Client: The target is a branched-chain amino acid ABC transporter substrate-binding protein from Bacilli, possibly just one domain: MAVIDLDQIDAIGVEDKKLKLLIIDYLDWEYEDMHLDVLQEKINNYLVYLEDKQYIKDYGDNFEKKIIDIHFQHGVSENGLKFLNVLSSQLNDTDIFINIHLPEE

The starting binder is this nanobody: QLQLVESGGGLVQAGGSMRLSCAASRNLYTGITGWHRQAPGKQRELVAKIVRGTTDYADSVKGRFTISRDNTKNTVYLQMNSLKVEDTAVYYCAADLHFFGEWYWGQGTQVTVSS

In silico complex, binder last:
Amino acid sequence: MAVIDLDQIDAIGVEDKKLKLLIIDYLDWEYEDMHLDVLQEKINNYLVYLEDKQYIKDYGDNFEKKIIDIHFQHGVSENGLKFLNVLSSQLNDTDIFINIHLPEE
Amino acid sequence: QLQLVESGGGLVQAGGSMRLSCAASRNLYTGITGWHRQAPGKQRELVAKIVRGTTDYADSVKGRFTISRDNTKNTVYLQMNSLKVEDTAVYYCAADLHFFGEWYWGQGTQVTVSS
């Protein structure tokens, strides 16, 4: 289960009043356009899942925040960060947040 | 590697209504998606755009046209009401997926408004 598995949620869990959805992104940035395409489609599918409230049947609806946690095995390119910043700004009027997690040094 | 396919165009009488569809090969939810049109001998112009839930319209179509999106079908629509002969054009679906200004375009669908 990883970023290329576009129709799956890699992991989902509850922490306090937060619904947390994981994306495991093991791709490097050699083929940046393809990487961005896959990442965006994965994020879009997560957003549709959240905004259509598809999580309610399994997790209920008692959350203050919904968090998409993206774990990048190979870091994030400059264009990748620019892309994620624009996506995050689109969500400013919502209770949905995108967090990125970079590998240790 | 986005494909956009417009449909729903055709002939309609002035004052009538028509709905255009833009089927995308992937989910467009977070991208900038819009409709442009080009009348014979004129430059292509933006008609409407949608970004997640925020819409914007050209002044010439405000109040008559509505852009919308169905994320379950990867489809963006343009509902056109109170059509005028001046609305006659080829209508193109377009998207800027990654926000870098690199637009993808459909092939276009003809809308002809007769008096």

How does it sit on the target?

Consultant: The structures and outcomes I describe are all computed predictions, plausible but untested by experiment. Numbering runs sequentially along each chain, without an antibody scheme.

The nanobody lies across a helical face. In CDR1, Arg26 forms a salt bridge with target Asp37, while Asn27, Tyr29 and Thr30 supply hydrogen bonds to target Gln40, Asn44, Asn45, Glu51 and Gln90. In CDR2, Arg52 pairs with target Glu51 and Asp93. In CDR3, His98, Phe99 and Phe100 cover a largely hydrophobic patch around target Leu36, Phe83, Val86 and Leu87.

Client: What does His98Ile do in CDR3?

Consultant: Predicted binding is much weaker. His98 rests against target Leu36, Asp37 and Phe83 and hydrogen-bonds to that aspartate. Isoleucine has neither a flat ring nor a polar group, which may matter, but this design has no reliable placement from which to read new contacts.

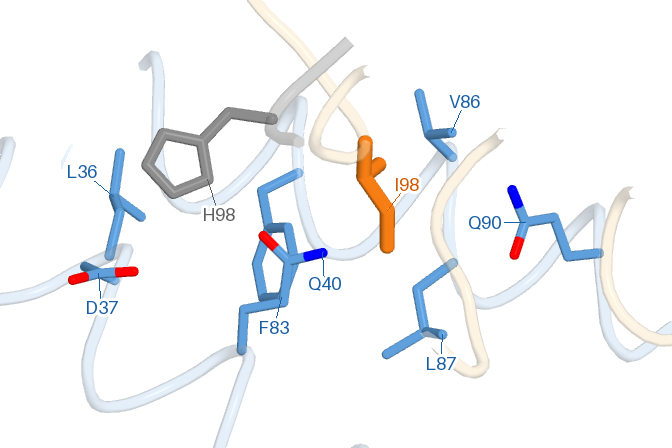
His98Ile is shown near target Leu36, Asp37 and Phe83, with the old side chain gray, the new one orange and target residues blue. The close-ups each come from a single predicted structure, whose polar contacts are dashed; a bond that most other predictions lack is treated as absent in the text.

Client: And Arg26Asp + Leu28Thr + His98Glu?

Consultant: This is a far poorer predicted binder than the start. Arg26 and His98 both engage target Asp37, whereas Leu28 only grazes target Asn44. Placing acids beside an acidic patch probably causes repulsion, though the new pose is uncertain and no swap can be blamed alone.

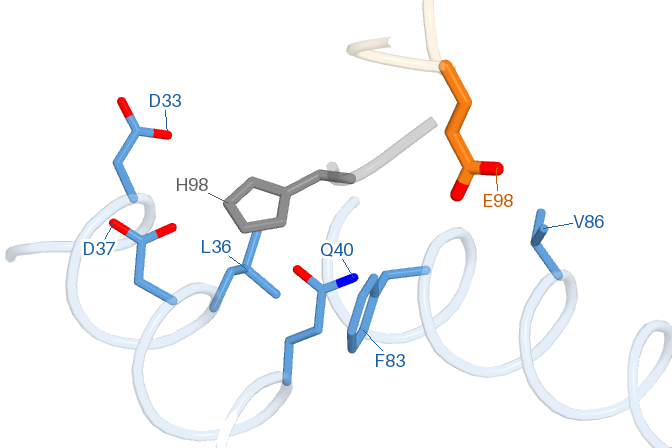
His98Glu, laid onto the earlier design's pose, is shown near target Asp33, Leu36 and Asp37.

Client: How about Leu28Val + Tyr29Phe in CDR1?

Consultant: It is predicted to bind more weakly. Tyr29 lies against target Asn44 and Leu47 and hydrogen-bonds to target Glu51. Phenylalanine lacks the hydroxyl for that bond. This is a plausible cause, but valine could also alter the loop, and there is no dependable pose to settle it.

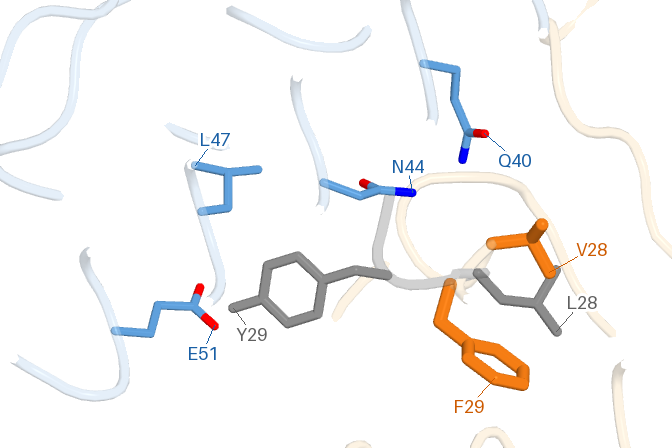
Leu28Val + Tyr29Phe is shown with target Asn44, Leu47 and Glu51.

Client: What happens with Phe100His in CDR3?

Consultant: Predicted binding is weaker. Phe100 touches target Leu36 and Asn79, and a smaller, more polar ring may cover that surface less well. Where the histidine would settle is unclear.

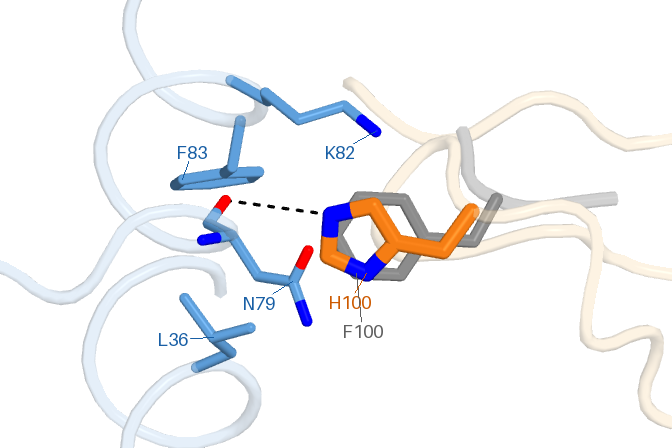
Phe100His is shown beside target Leu36, Asn79, Lys82 and Phe83.

Client: And Phe100Tyr?

Consultant: That is also a poorer predicted binder, so the start remains the working design. Tyrosine keeps the ring that meets target Leu36 and Asn79 but adds a hydroxyl, which may be awkward to accommodate. Without a trustworthy pose, that is only an inference.

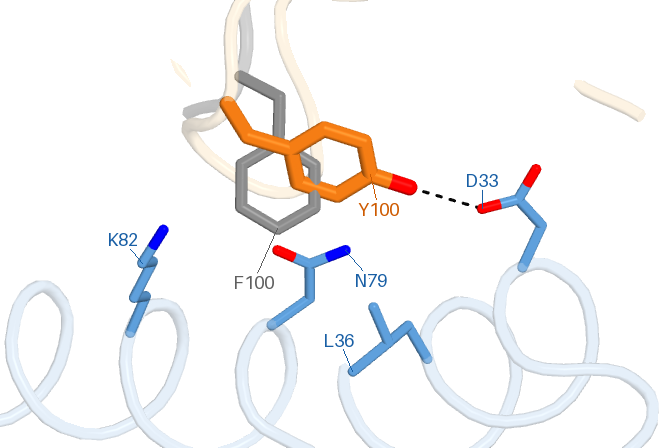
Phe100Tyr is shown with target Asp33, Leu36, Asn79 and Lys82.

Client: What about Thr30Ala + Leu97Ile + His98Phe?

Consultant: It is predicted to bind more tightly and becomes the working design. Ala30 gives up threonine's side-chain hydrogen bonds to target Gln40 and Asn44, but keeps a backbone bond to the latter and contact with target Leu87. Ile97 leans on target Gln40, where leucine makes a backbone bond. Phe98 loses histidine's hydrogen bond and lies against target Leu36, Asp37 and Gln40. Nearby, binder Arg26 gains a hydrogen bond to target Gln40 and a salt bridge to target Glu41.

A nonpolar ring may suit this partly hydrophobic spot, but the credit belongs to the swaps as a group.

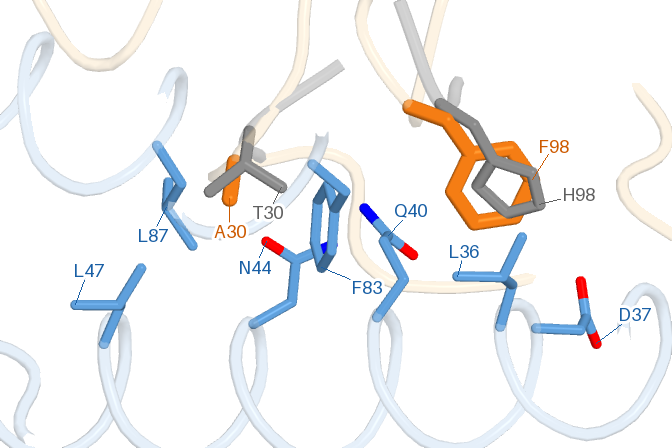
Thr30Ala and His98Phe are shown with target Leu36, Asp37, Gln40, Asn44 and Leu87.

Client: From there, what does Phe100Val do?

Consultant: Predicted binding becomes much weaker. In the working design, Phe100 spans target Leu36, Asn79, Lys82 and Phe83. Valine is hydrophobic but probably too short to bridge them, although this design cannot be placed with confidence.

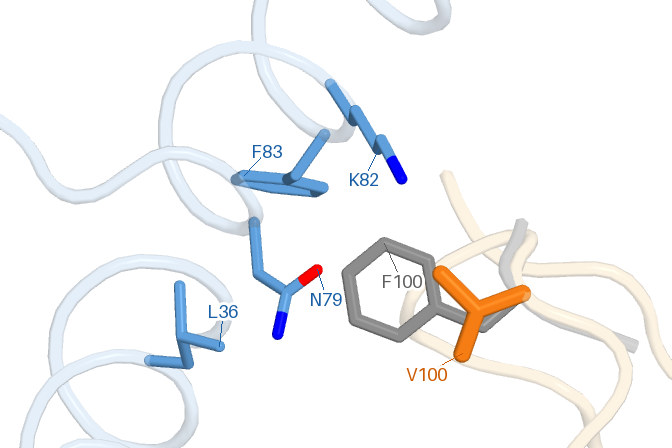
Phe100Val is shown among target Leu36, Asn79, Lys82 and Phe83.

Client: And Phe100Gln?

Consultant: It is predicted to bind far more weakly. Glutamine reaches farther than valine, but a flexible amide seems a poor substitute for a ring against target Leu36 and Phe83. Its own contacts are unresolved.

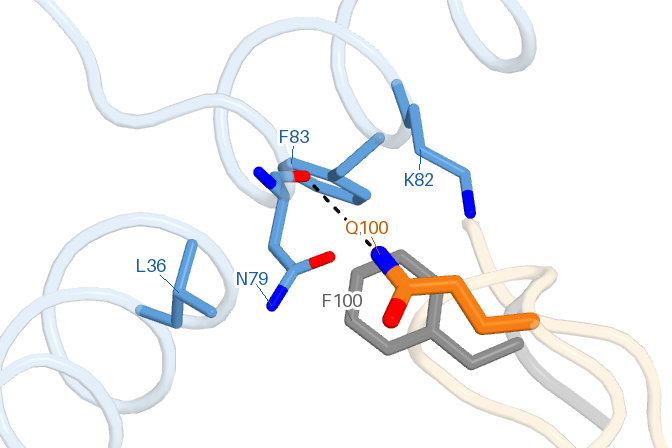
Phe100Gln is shown near target Leu36, Asn79, Lys82 and Phe83.

Client: What does Arg52Leu do in CDR2?

Consultant: It gives a better predicted binder and is carried forward. In the design it replaces, Arg52 no longer has its starting salt bridges and only rests on target Leu91. Leucine touches both target Gln90 and Leu91, while binder Arg26 gains a bond to the backbone of target Asp37. A compact hydrophobic group may serve better than an arginine whose charge has no partner.

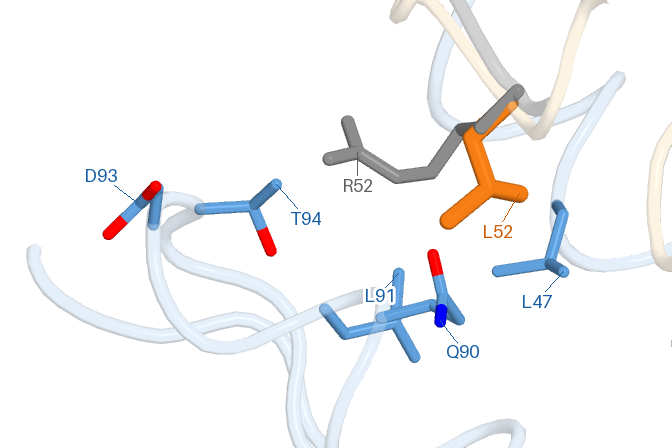
Arg52Leu is shown with target Gln90, Leu91 and Asp93.

Client: How does Leu28Thr + Gly53Arg fare?

Consultant: Predicted binding is stronger, and both swaps join the working design. Thr28, like leucine, only brushes target Asn44. Gly53 has no consistent contact, whereas Arg53 lies along target Glu51 and forms a salt bridge with it. Binder Ala30 loses a backbone bond to target Gln40. The new charge pair is the likelier explanation, but neither swap appears alone.

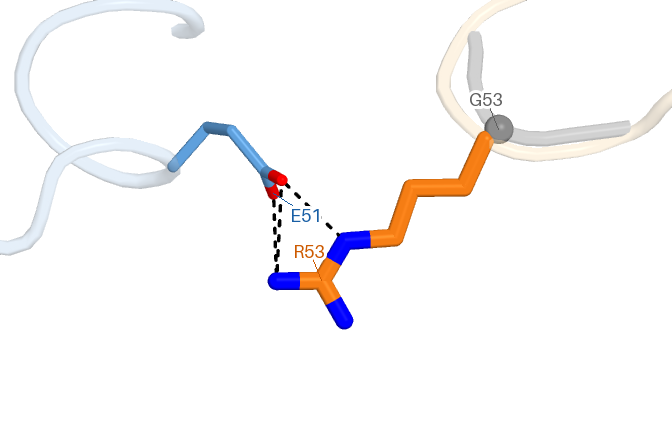
Gly53Arg is shown beside target Glu51.

Client: What about Arg26His in CDR1?

Consultant: It is predicted to bind more weakly. Arg26 forms salt bridges with target Asp37 and Glu41 and hydrogen-bonds to target Gln40. Histidine merely touches target Glu41, and binder Ile97 loses its backbone bond to target Gln40. A shorter, mostly neutral side chain probably cannot engage both acids.

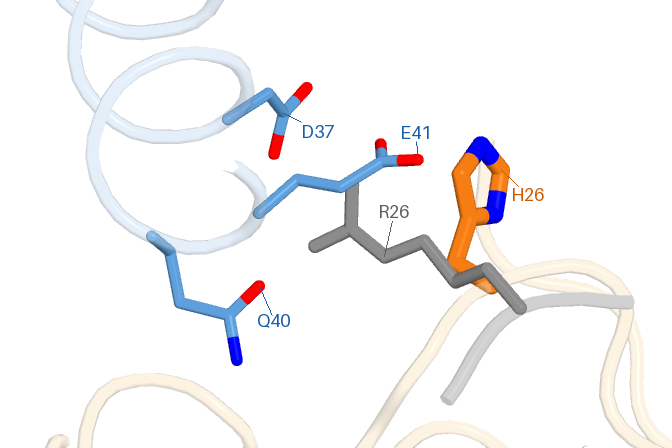
Arg26His is shown with target Asp37, Gln40 and Glu41.

Client: And Arg26Asn + Arg53Lys + Phe98Tyr?

Consultant: That is a poorer predicted binder than the working design. Asn26 hydrogen-bonds to target Glu41 but forfeits arginine's salt bridges. Lys53 keeps the bridge to target Glu51, though binder Tyr29 loses its hydrogen bond there. Tyr98 retains the ring's contacts and adds target Phe83 and a bond to the backbone of target Asp37. The missing charge at binder position 26 may outweigh those gains, consistent with Arg26His.

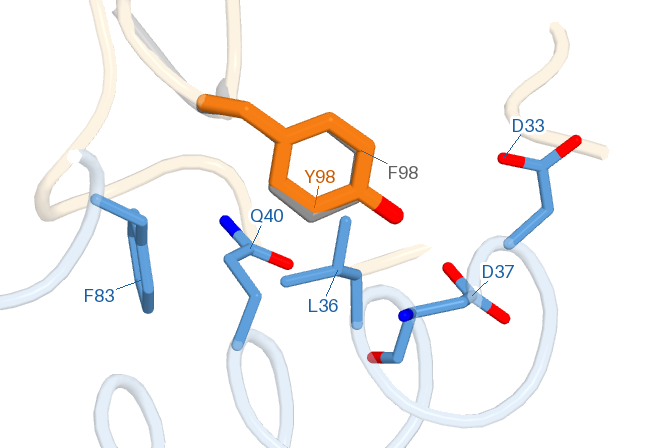
Phe98Tyr is shown with target Leu36, Asp37, Gln40 and Phe83.

Client: What comes of Arg53His + Phe98Tyr + Phe100Trp?

Consultant: Predicted binding is much weaker. His53 trades the salt bridge with target Glu51 for a hydrogen bond, and Tyr98 again bonds to the backbone of target Asp37. Trp100 keeps target Leu36 and Asn79 but loses target Lys82 and Phe83. The larger ring may fit badly, though its effect cannot be separated from the others.

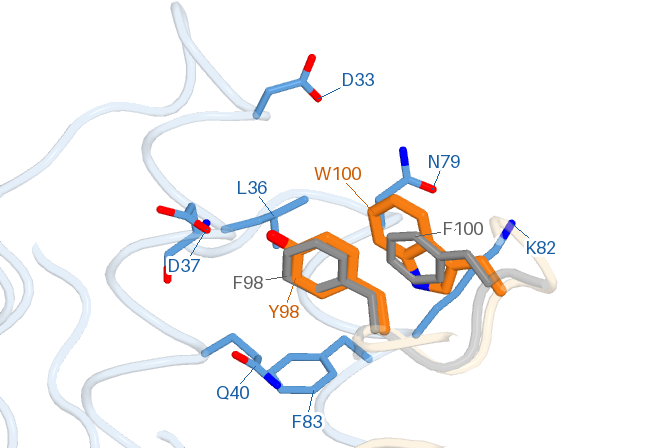
Phe98Tyr and Phe100Trp are shown with target Leu36, Asp37, Asn79, Lys82 and Phe83.

Client: How about Phe98Thr + Phe100His?

Consultant: The result is a far poorer predicted binder. Thr98 abandons target Leu36, Asp37 and Gln40 and scarcely reaches target Phe83. His100 bonds to the backbone of target Asn79 and touches target Lys82, but leaves target Leu36 and Phe83. Binder Phe99 also loses target Gln90. The new hydrogen bond apparently cannot repay so much lost hydrophobic contact.

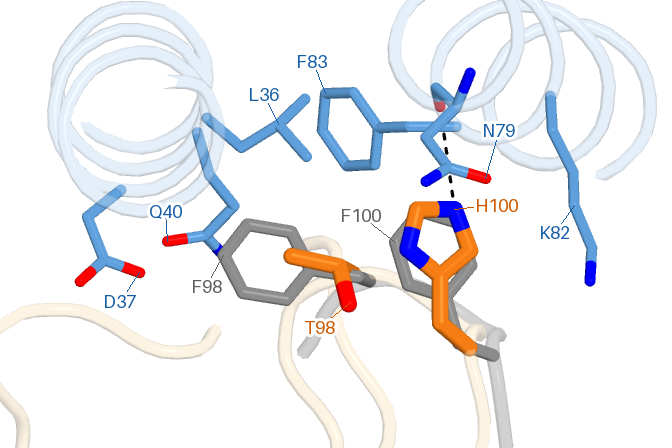
Phe98Thr + Phe100His is shown with target Leu36, Gln40, Asn79 and Phe83.

Client: And Phe100Gly?

Consultant: It is predicted to bind much more weakly. Glycine holds none of the ring's contacts, and binder Ile97 loses its backbone bond to target Gln40. Removing the side chain probably uncovers the patch and may loosen the loop.

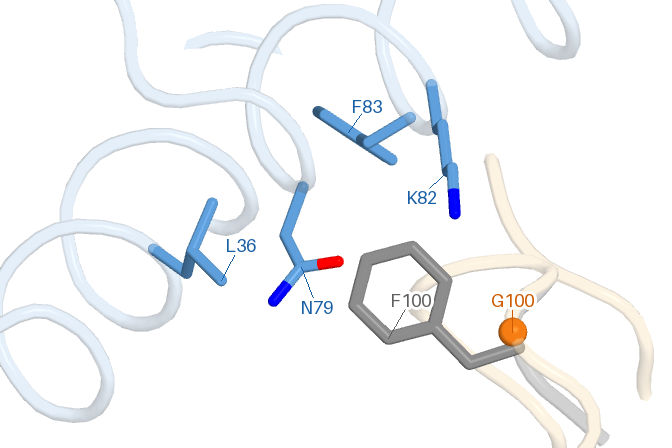
Phe100Gly is shown beside target Leu36, Asn79, Lys82 and Phe83.

Client: What does Ile97Glu + Phe100Arg do?

Consultant: Predicted binding is far weaker, leaving the working design unchanged. Glu97 loses isoleucine's hold on target Gln40. Arg100 leaves the phenylalanine's patch to pair with target Asp37 and hydrogen-bond to target Gln40. Meanwhile, binder Arg26 loses its links to target Gln40 and Glu41, and binder Phe98 loses target Asp37. The arginines may be competing for one region at the expense of hydrophobic packing.

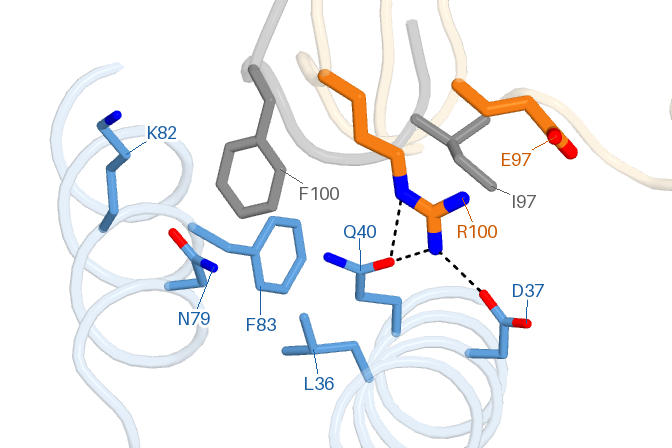
Ile97Glu + Phe100Arg is shown with target Leu36, Asp37, Gln40 and Phe83.

Client: What about Leu52Arg?

Consultant: It is predicted to bind more tightly and becomes the working design. Arginine keeps leucine's contact with target Gln90 and Leu91, adding a salt bridge to target Glu51 and hydrogen bonds to target Gln90. Binder Asn27 gains bonds to target Glu41 and Asn45. In exchange, binder Arg53 loses its bridge to target Glu51, Ala30 its contact with target Leu87, and Ile97 its backbone bond to target Gln40.

This reverses Arg52Leu, yet each direction improves predicted binding in its own setting. With Thr28 and Arg53 now in the binder, the loop may sit so that Arg52 finds polar partners, though the contacts do not show why.

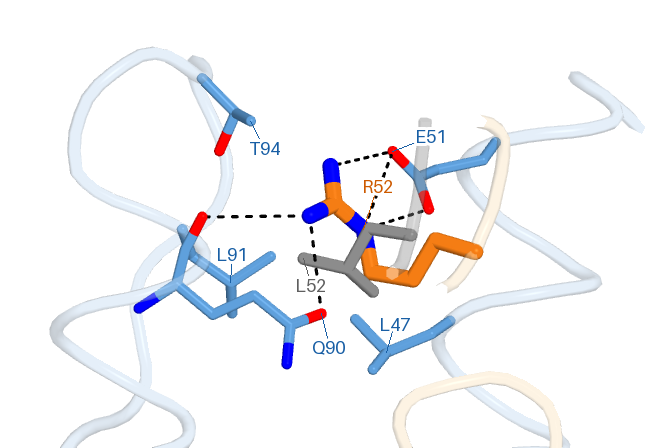
Leu52Arg is shown with target Glu51, Gln90 and Leu91.

Client: Which design is best overall?

Consultant: That one, with this sequence: QLQLVESGGGLVQAGGSMRLSCAASRNTYAGITGWHRQAPGKQRELVAKIVRRTTDYADSVKGRFTISRDNTKNTVYLQMNSLKVEDTAVYYCAADIFFFGEWYWGQGTQVTVSS

It differs from the start by Leu28Thr + Thr30Ala + Gly53Arg + Leu97Ile + His98Phe and is predicted to bind much more tightly, with a confidently modelled interface.

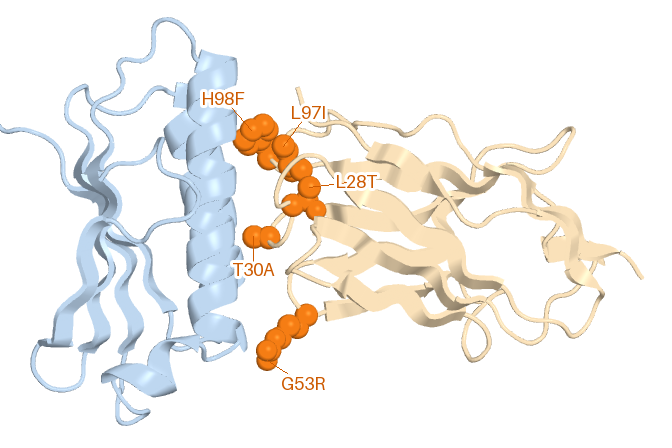
The final complex is shown with the target pale blue, the binder pale orange and side chains that differ from the start as orange spheres.

Client: So what does this target want from a binder?

Consultant: The predictions favor aromatic packing in CDR3, with positive charge facing the target's acids. Binder Phe98 covers target Leu36, Gln40 and Phe83, Phe99 meets target Val86, and Phe100 lies on target Asn79, Lys82 and Phe83. Every design replacing Phe100 is a poorer predicted binder.

They also favor arginine at binder position 26, facing target Asp37 and Glu41. In CDR2, Arg52 and Arg53 pair with target Glu51 and Asp52 respectively, although the preference at 52 depends on the surrounding sequence. In CDR1, Asn27 and the Ala30 backbone bond around target Asn44, and Tyr29 bonds to target Glu51. Asn27 and Phe99 are never varied, so their roles rest on modelled contacts alone.

The predictions argue against acids facing target Asp37, against losing the charge at binder position 26, against nonaromatic side chains at 98, and against trading the Phe100 ring for a polar contact.